# How an antibody Fv fits a sulfurtransferase

The target is a sulfurtransferase, or possibly one domain of it. Its site is a largely helical surface, with adjoining loops, where aromatic and aliphatic side chains lie among charged and polar ones.

Target sequence: MNLELDQDGHLVDYTIWNPEVAQELAKSLDLELTDWHFEVLAAVRQFYQQFGHSPATRPLIKFLMKTVSPEINNAVLQQQFNTGLVARHLSRLAGIPKPANCL

Starting antibody Fv: VH: QVQLVQSGAEVKKPGSSVKVSCKASGGSFSDSTIHWVRQAPGQGLEWIGRILGFFDTANYNQKFKGRATITADKSTSTAYMELSSLRSEDTAVYYCARPDSESYYWFAYWGQGTLVTVSS VL: QIQLTQSPSSLSASVGDRVTITCSASSSIEFFYWYQQKPGKAPKAWIYYASNLASGVPSRFSGSGSGTDYTLTISSLQPEDFATYYCQQTNSLGNTFGGGTKVEIK

In silico complex, binder last:
Amino acid sequence: MNLELDQDGHLVDYTIWNPEVAQELAKSLDLELTDWHFEVLAAVRQFYQQFGHSPATRPLIKFLMKTVSPEINNAVLQQQFNTGLVARHLSRLAGIPKPANCL
Amino acid sequence: QVQLVQSGAEVKKPGSSVKVSCKASGGSFSDSTIHWVRQAPGQGLEWIGRILGFFDTANYNQKFKGRATITADKSTSTAYMELSSLRSEDTAVYYCARPDSESYYWFAYWGQGTLVTVSS
Amino acid sequence: QIQLTQSPSSLSASVGDRVTITCSASSSIEFFYWYQQKPGKAPKAWIYYASNLASGVPSRFSGSGSGTDYTLTISSLQPEDFATYYCQQTNSLGNTFGGGTKVEIK
Repeated sequence: MNLELDQDGHLVDYTIWNPEVAQELAKSLDLELTDWHFEVLAAVRQFYQQFGHSPATRPLIKFLMKTVSPEINNAVLQQQFNTGLVARHLSRLAGIPKPANCL
Repeated sequence: QVQLVQSGAEVKKPGSSVKVSCKASGGSFSDSTIHWVRQAPGQGLEWIGRILGFFDTANYNQKFKGRATITADKSTSTAYMELSSLRSEDTAVYYCARPDSESYYWFAYWGQGTLVTVSS
Repeated sequence: QIQLTQSPSSLSASVGDRVTITCSASSSIEFFYWYQQKPGKAPKAWIYYASNLASGVPSRFSGSGSGTDYTLTISSLQPEDFATYYCQQTNSLGNTFGGGTKVEIK
């Protein structure tokens, strides 16, 4: 699958995103996405659609706790998405731009 | 091979409750999401809600909030849907369904259905 | 919530006919699917992402559409295609189904 990505590795056109695109992006994290991962990523996309920008870590976690499960916290996301850069990598996997002030 | 096997048909009186089970086999229960969909006689499909197996968290169609309760038992790989304060219009076939892991909310796997009849 | 209107609600056609079923959404949607259901059976996943056939679906079936308007087409109707077809849309808040289109072969 050939994806058009920006310099930071984020999808250029967020409107082409689907679970197959997300699985392709997850390969760089050595990660296989499952049903509930897609629920998280759909909620990340909902944040972007509602607020017009990609979330920073604290707003992201608060939003996911409210919309997906109150059991979500930073440690769960780090472990389950195989990343120490939660906001950056969840936004990438969700096919939305890199969050502001993120490396 | 993912399979979903549901509990048998039930006849209920108005005002009572029903609890339908859905036992999953094949694939990972904790990685999956179990959905509930109903179909009244001669009518279309209506989504009730779903439970996230990993988090044991349920979300509902607003129409059913307050009446539907969706739960899961990971040790038996079984999901349950309970509908309370039953009325005659709740007479329907109730299905559990599971999406394919490569698609979002596209229900690749369905249970055989459970007929719930509500009559006085 | 987004409403899906299927058209027609039923149709009769001859074996070999080209059949077209439409589904219109009240507003733009994210993901769109089709199901086939035969009497007394659970629905079967038929078409995903508007145009991709599920495994085992005959190539005479096709899907198209974007935005609010979607179409399922059977290029040459066969006796085994007798069924009701449902469209579905989904987003992060849940999903809805169309009212169904019953296809009868005569």

Numbering is sequential along each chain. Antibody residues are marked heavy or light, and all others belong to the target. Every structure and effect described here comes from computation, not from experiment. Each round is compared with the reference, the best design up to that point.

## 1. Heavy L52->V and light Y48->L

Heavy L52, in CDR-H2, rests against target E39 and V68, while light Y48, in the framework, has no consistent target contact. With both changed, predicted affinity falls sharply, and the starting design remains the reference. The variant cannot be placed reliably. Valine may be too short for the space leucine fills, although the framework change could also be responsible.

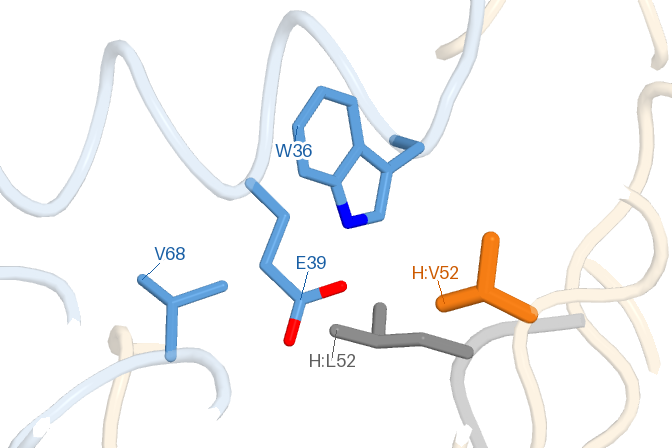
Heavy L52->V near target W36, E39 and V68, with the old side chain gray, the new one orange and target residues blue. Each close-up shows one of several predicted models, with close polar atoms joined by dashes; the text counts only contacts that most of the models share.

## 2. Heavy P99->L and light E30->H

Heavy P99 in CDR-H3 grazes target D35, and light E30 in CDR-L1 forms a salt bridge with target R45. The pair is expected to reduce affinity greatly and is dropped. The new contacts are uncertain, but histidine lacks the negative charge that complements arginine, and losing proline may loosen the loop.

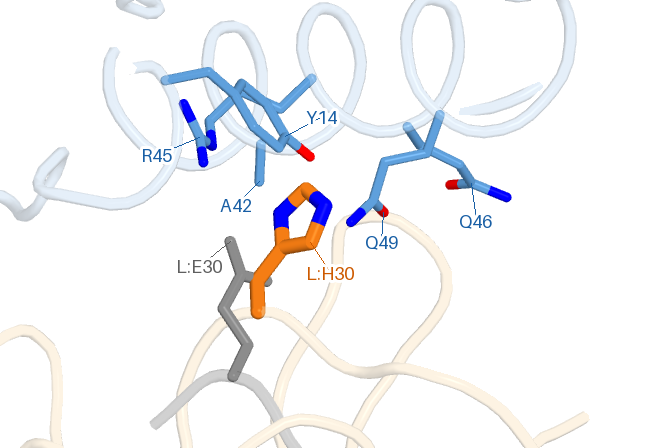
Light E30->H beside target R45, Q46 and Q49.

## 3. Heavy L52->Y

The leucine lying against target E39 and V68 now becomes tyrosine. Predicted affinity falls steeply, so leucine stays. No dependable structure emerges. Since neither a smaller nor a larger replacement has helped, this position plausibly calls for a closely matched size and shape.

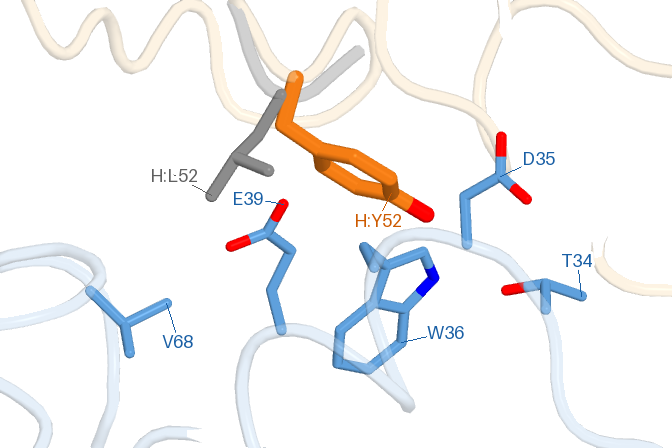
Heavy L52->Y, laid onto the reference pose, near target W36, E39 and V68.

## 4. Heavy D31->S

In CDR-H1, heavy D31 lies against target T34 and shares a backbone-to-backbone hydrogen bond with D35. Serine is expected to reduce affinity and is not kept. Its placement is unresolved. Because serine offers the same backbone groups, the loss suggests that the aspartate side chain matters too.

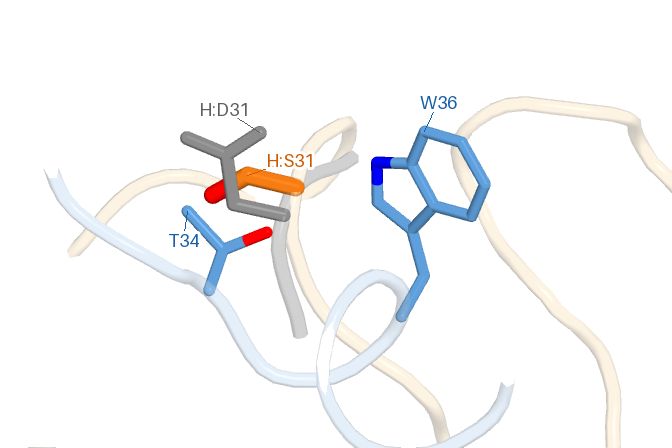
Heavy D31->S beside target T34 and W36.

## 5. Heavy Y104->W and light F31->E

Heavy Y104 in CDR-H3 meets target P19 and F38, while light F31 in CDR-L1 covers target W17, N18 and P19. A large fall in predicted affinity follows, and the reference stands. The model gives no trustworthy arrangement. Glutamate may put a charge against a largely nonpolar patch, or tryptophan may crowd it.

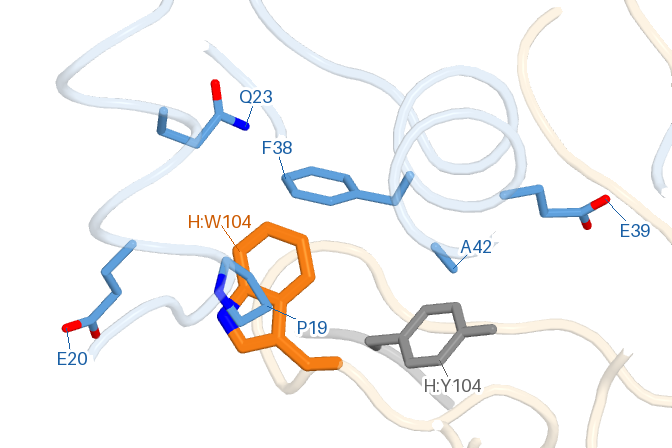
Heavy Y104->W near target P19, F38 and E39.

## 6. Heavy D31->G and heavy T57->V

Heavy D31 contacts target T34 and D35, and heavy T57 in CDR-H2 both touches and hydrogen-bonds to target S69. Together the changes are expected to reduce affinity substantially, and neither is retained. How the variant sits is unclear. Glycine may make CDR-H1 too flexible, while valine keeps the shape of threonine without its hydroxyl.

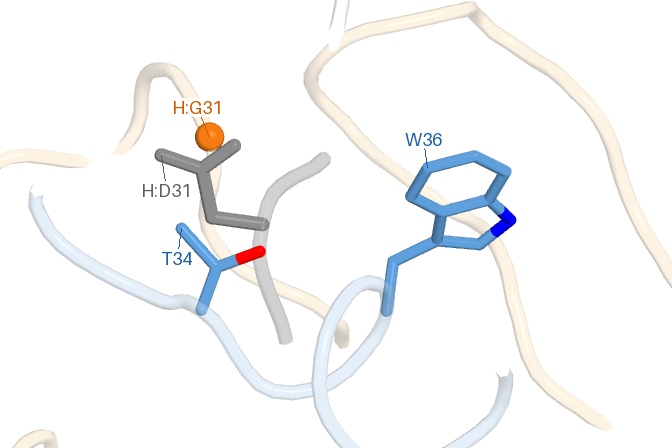
Heavy D31->G next to target T34 and W36.

## 7. Heavy S32->A and heavy F54->Q

Heavy S32 in CDR-H1 only brushes target D35, whereas heavy F54 in CDR-H2 leans on target W36 and Q80. Predicted affinity falls far below that of the reference, which is kept. With no reliable complex to inspect, one possible explanation is that polar glutamine makes a poor partner for the tryptophan ring. The alanine may also contribute.

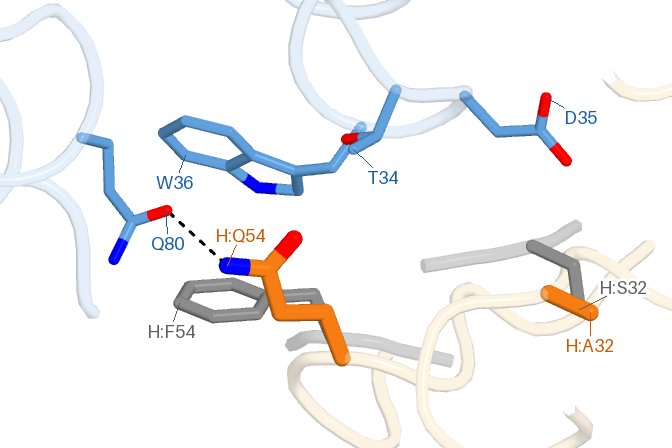
Heavy F54->Q and heavy S32->A with target D35, W36 and Q80.

## 8. Heavy S32->N and heavy T57->Q

Amides replace heavy S32, at the fringe of target D35, and heavy T57, the partner of target S69. This combination is expected to reduce affinity and is set aside. Its contacts cannot be assigned with confidence. Both new residues can form hydrogen bonds, but their extra length may misplace the polar groups.

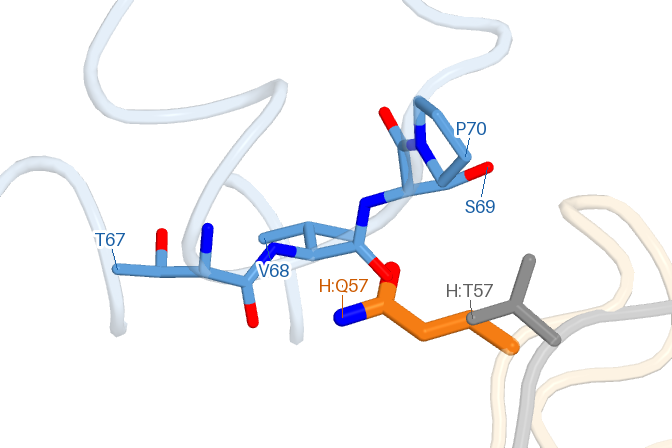
Heavy T57->Q, superimposed on the reference pose, near target V68, S69 and P70.

## 9. Heavy Y105->F

Heavy Y105 in CDR-H3 lies against target E39 and hydrogen-bonds to it. When its hydroxyl is removed, predicted affinity rises, and the variant becomes the reference.

The phenylalanine settles among target W17, P19, F38 and A42. Elsewhere, heavy Y104 gains contact with target D35, and light F31 loses contact with P19. Without a hydroxyl to satisfy, the ring probably suits this nonpolar patch well enough to outweigh the lost hydrogen bond.

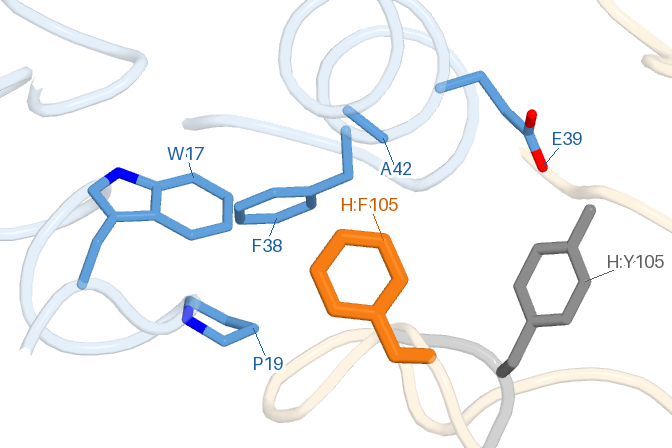
Heavy Y105->F among target W17, P19, F38, E39 and A42.

## 10. Heavy D31->G and heavy T57->V

The changes of round 6 return on the new reference, where heavy D31 still meets target T34 and D35, and heavy T57 meets S69. Predicted affinity again falls sharply, and the pair is discarded.

This time the contacts can be read. Heavy G31 merely skims target T34, D35 and W36, heavy V57 scarcely reaches V68 and S69, and heavy L52 parts from V68. Lost hydrogen bonds and looser packing probably account for the result, though the share of each change is unknown.

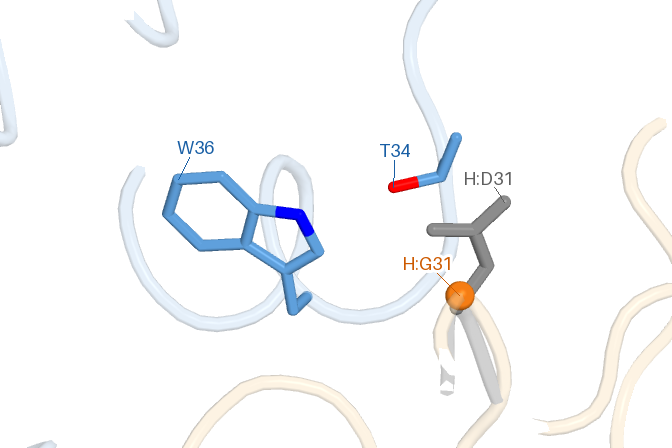
Heavy D31->G with target T34 and W36.

## 11. Heavy F55->V

Heavy F55 in CDR-H2 nestles among target W36, S69, E71, I72 and V76. Valine is expected to reduce affinity severely, so phenylalanine remains. The variant has no well-defined placement, but a small branched side chain seems unlikely to span the surface that the ring covers.

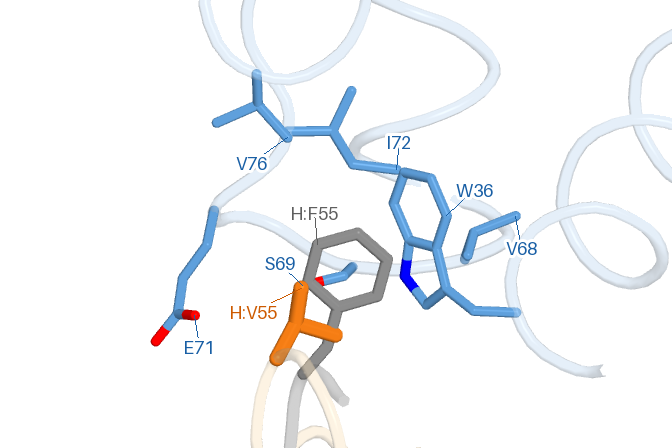
Heavy F55->V amid target W36, S69, E71, I72 and V76.

## 12. Heavy T33->V and heavy F54->I

Heavy T33 in CDR-H1 hydrogen-bonds through its backbone to target D35, and heavy F54 contacts target W36 and Q80. The pair is expected to enhance affinity, and both changes enter the reference.

Heavy V33 fits against target D35, W36 and E39, while heavy I54 keeps the partners of the old ring. Heavy D31 adds a backbone-to-backbone hydrogen bond with target W36, and heavy R50 bonds to the backbones of T67 and V68. In exchange, heavy L52 loses target V68 and heavy T57 loses S69. The aliphatic side chains may let the loops seat more snugly around target W36, but neither can be credited alone.

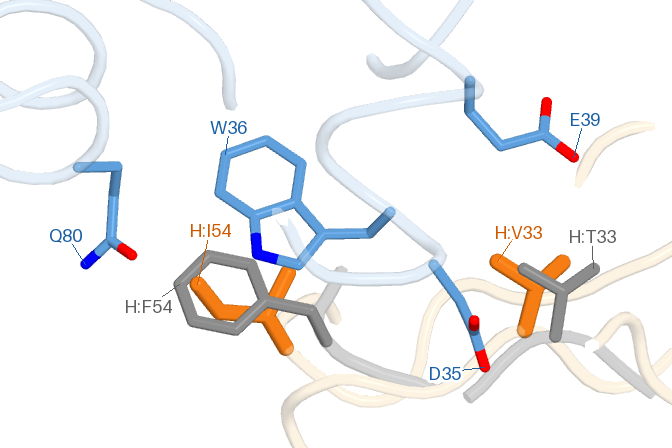
Heavy T33->V and heavy F54->I with target D35, W36, E39 and Q80.

## 13. Heavy T57->W and heavy Y104->N

In the current reference, heavy T57 touches target P70 and hydrogen-bonds to E71 through both backbone and side chain. Heavy Y104 rests on target P19 and E20. Changing both brings a steep fall in predicted affinity, and the reference holds. The resulting geometry is uncertain. Tryptophan may be too bulky beside the target loop, and asparagine too small and polar to cover target P19.

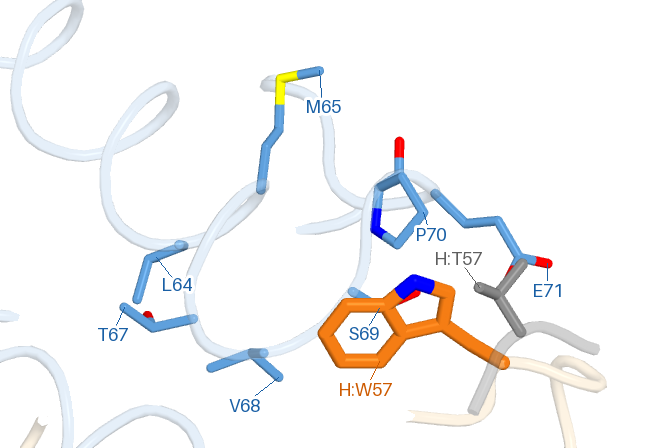
Heavy T57->W, overlaid on the reference pose, near target S69, P70 and E71.

## 14. Heavy D31->N and heavy F55->K

Heavy D31 touches target T34 and pairs its backbone with those of D35 and W36. Heavy F55 occupies the patch around target W36, I72 and V76. These changes are expected to reduce affinity greatly and are not carried forward. No convincing complex results. Lysine might pair with target E71, but burying its charge among nonpolar groups is probably costly. Neutralizing heavy D31 may add to the loss.

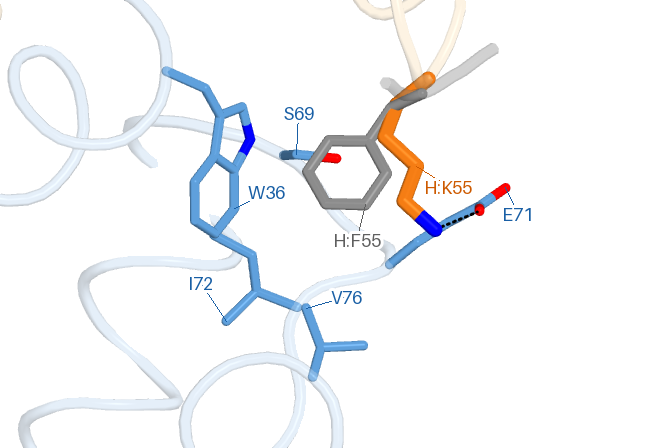
Heavy F55->K near target W36, E71, I72 and V76.

## 15. Heavy E102->G and light S92->V

Heavy E102 in CDR-H3 has no lasting target contact. Light S92 in CDR-L3 touches target A43 and T67 and hydrogen-bonds to Q46 through both backbone and side chain. Predicted affinity rises, making this variant the reference.

Light V92 keeps the backbone bond and lies against target A43, Q46, F63 and T67, while heavy G102 just reaches P19. Heavy R50 loses its bond to target T67, heavy S101 its contact with F38, and light E30 its packing against Q49. Nonpolar contact with target F63 may repay the lost hydroxyl. Glycine could also help, by relaxing CDR-H3 or removing a negative charge near an acidic surface.

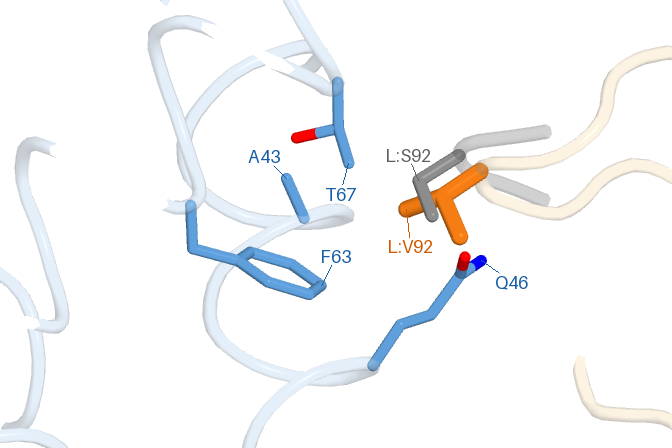
Light S92->V among target A43, Q46, F63 and T67.

## 16. Heavy S32->A and heavy D100->R

Heavy S32 makes glancing contact with target D35, and heavy D100 in CDR-H3 has no stable partner on the target. Predicted affinity falls, leaving the reference unchanged. Both new residues only graze target D35, with no salt bridge from the arginine, and light Y49 in CDR-L2 loses contact with target N18. These small differences do not clearly explain the result.

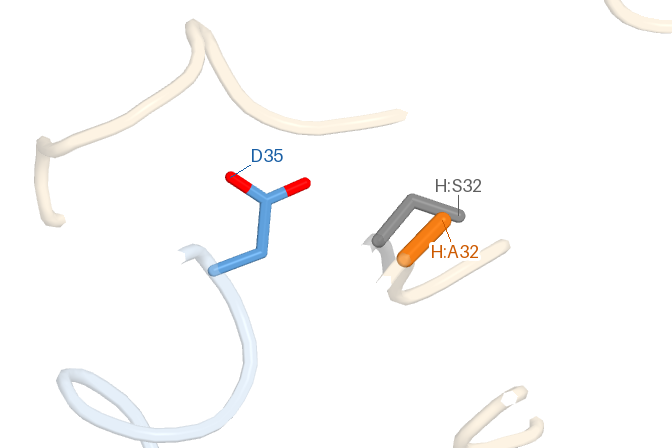
Heavy S32->A beside target D35.

## 17. Light F31->V and light V92->K

Light F31 now contacts target W17 and A42, while light V92 sits among target A43, Q46, F63 and T67. The changes are expected to reduce affinity by a wide margin, and neither is adopted. The variant's position remains in doubt. Valine may leave target W17 uncovered, and lysine may bring too much length and charge to the patch around F63.

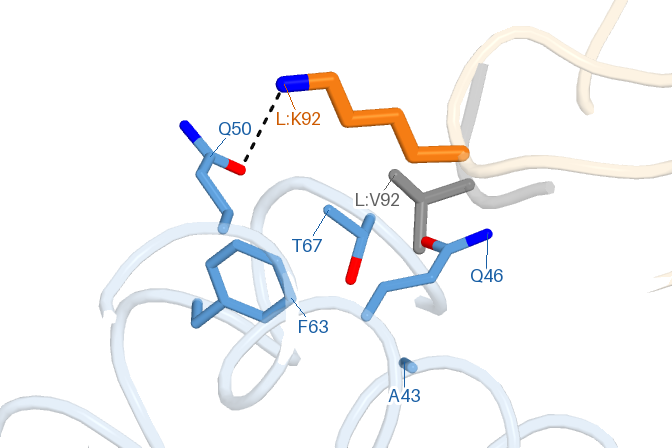
Light V92->K near target A43, Q46, F63 and T67.

## The final design

The best design overall is the reference from round 15, carrying heavy T33->V, F54->I, E102->G and Y105->F, together with light S92->V. Its predicted affinity is far above that of the start, and its interface is modelled with confidence.

Final sequence: VH: QVQLVQSGAEVKKPGSSVKVSCKASGGSFSDSVIHWVRQAPGQGLEWIGRILGIFDTANYNQKFKGRATITADKSTSTAYMELSSLRSEDTAVYYCARPDSGSYFWFAYWGQGTLVTVSS VL: QIQLTQSPSSLSASVGDRVTITCSASSSIEFFYWYQQKPGKAPKAWIYYASNLASGVPSRFSGSGSGTDYTLTISSLQPEDFATYYCQQTNVLGNTFGGGTKVEIK

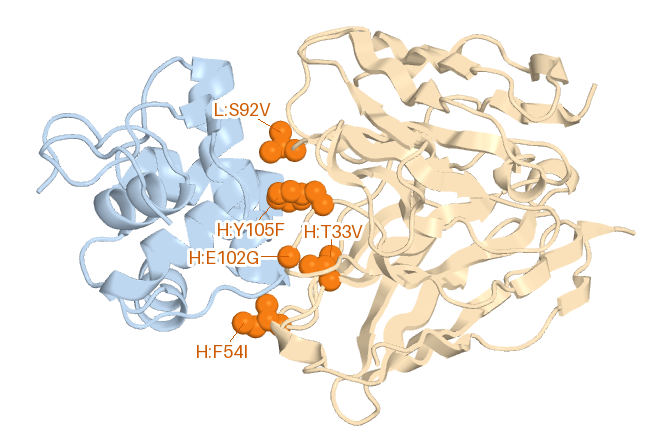
The whole final complex, with the target pale blue, the antibody pale orange and side chains that differ from the start as orange spheres.

## What this target wants from a binder

The predictions favor well-fitted nonpolar side chains around target W36: phenylalanine at heavy 55, leucine at heavy 52 and, as a pair, valine at heavy 33 and isoleucine at heavy 54. Across target W17, P19, F38 and A42, they favor aromatic rings at heavy 104 and 105 and light 31, with phenylalanine preferred to tyrosine at heavy 105. In the final model, heavy F105 rests on target A42, while heavy Y104 covers P19 and F38 and hydrogen-bonds to E39. Valine at light 92, introduced alongside glycine at heavy 102, suits the patch at target F63.

Polar contacts complete the modelled interface. Heavy R50 and R98 form salt bridges with target E39 and D35, respectively, and light E30 pairs with target R45. Heavy D31 bonds to the target backbone at D35 and W36, and heavy T57 offers a compact hydrogen-bonding partner for target E71.

The clearest things to avoid, from single changes, are tyrosine at heavy 52, valine at heavy 55 and, less severely, serine at heavy 31. With less certainty, the paired changes argue against charges on the nonpolar patches, bulky or nonpolar residues at heavy 57, and loss of the acid at light 30.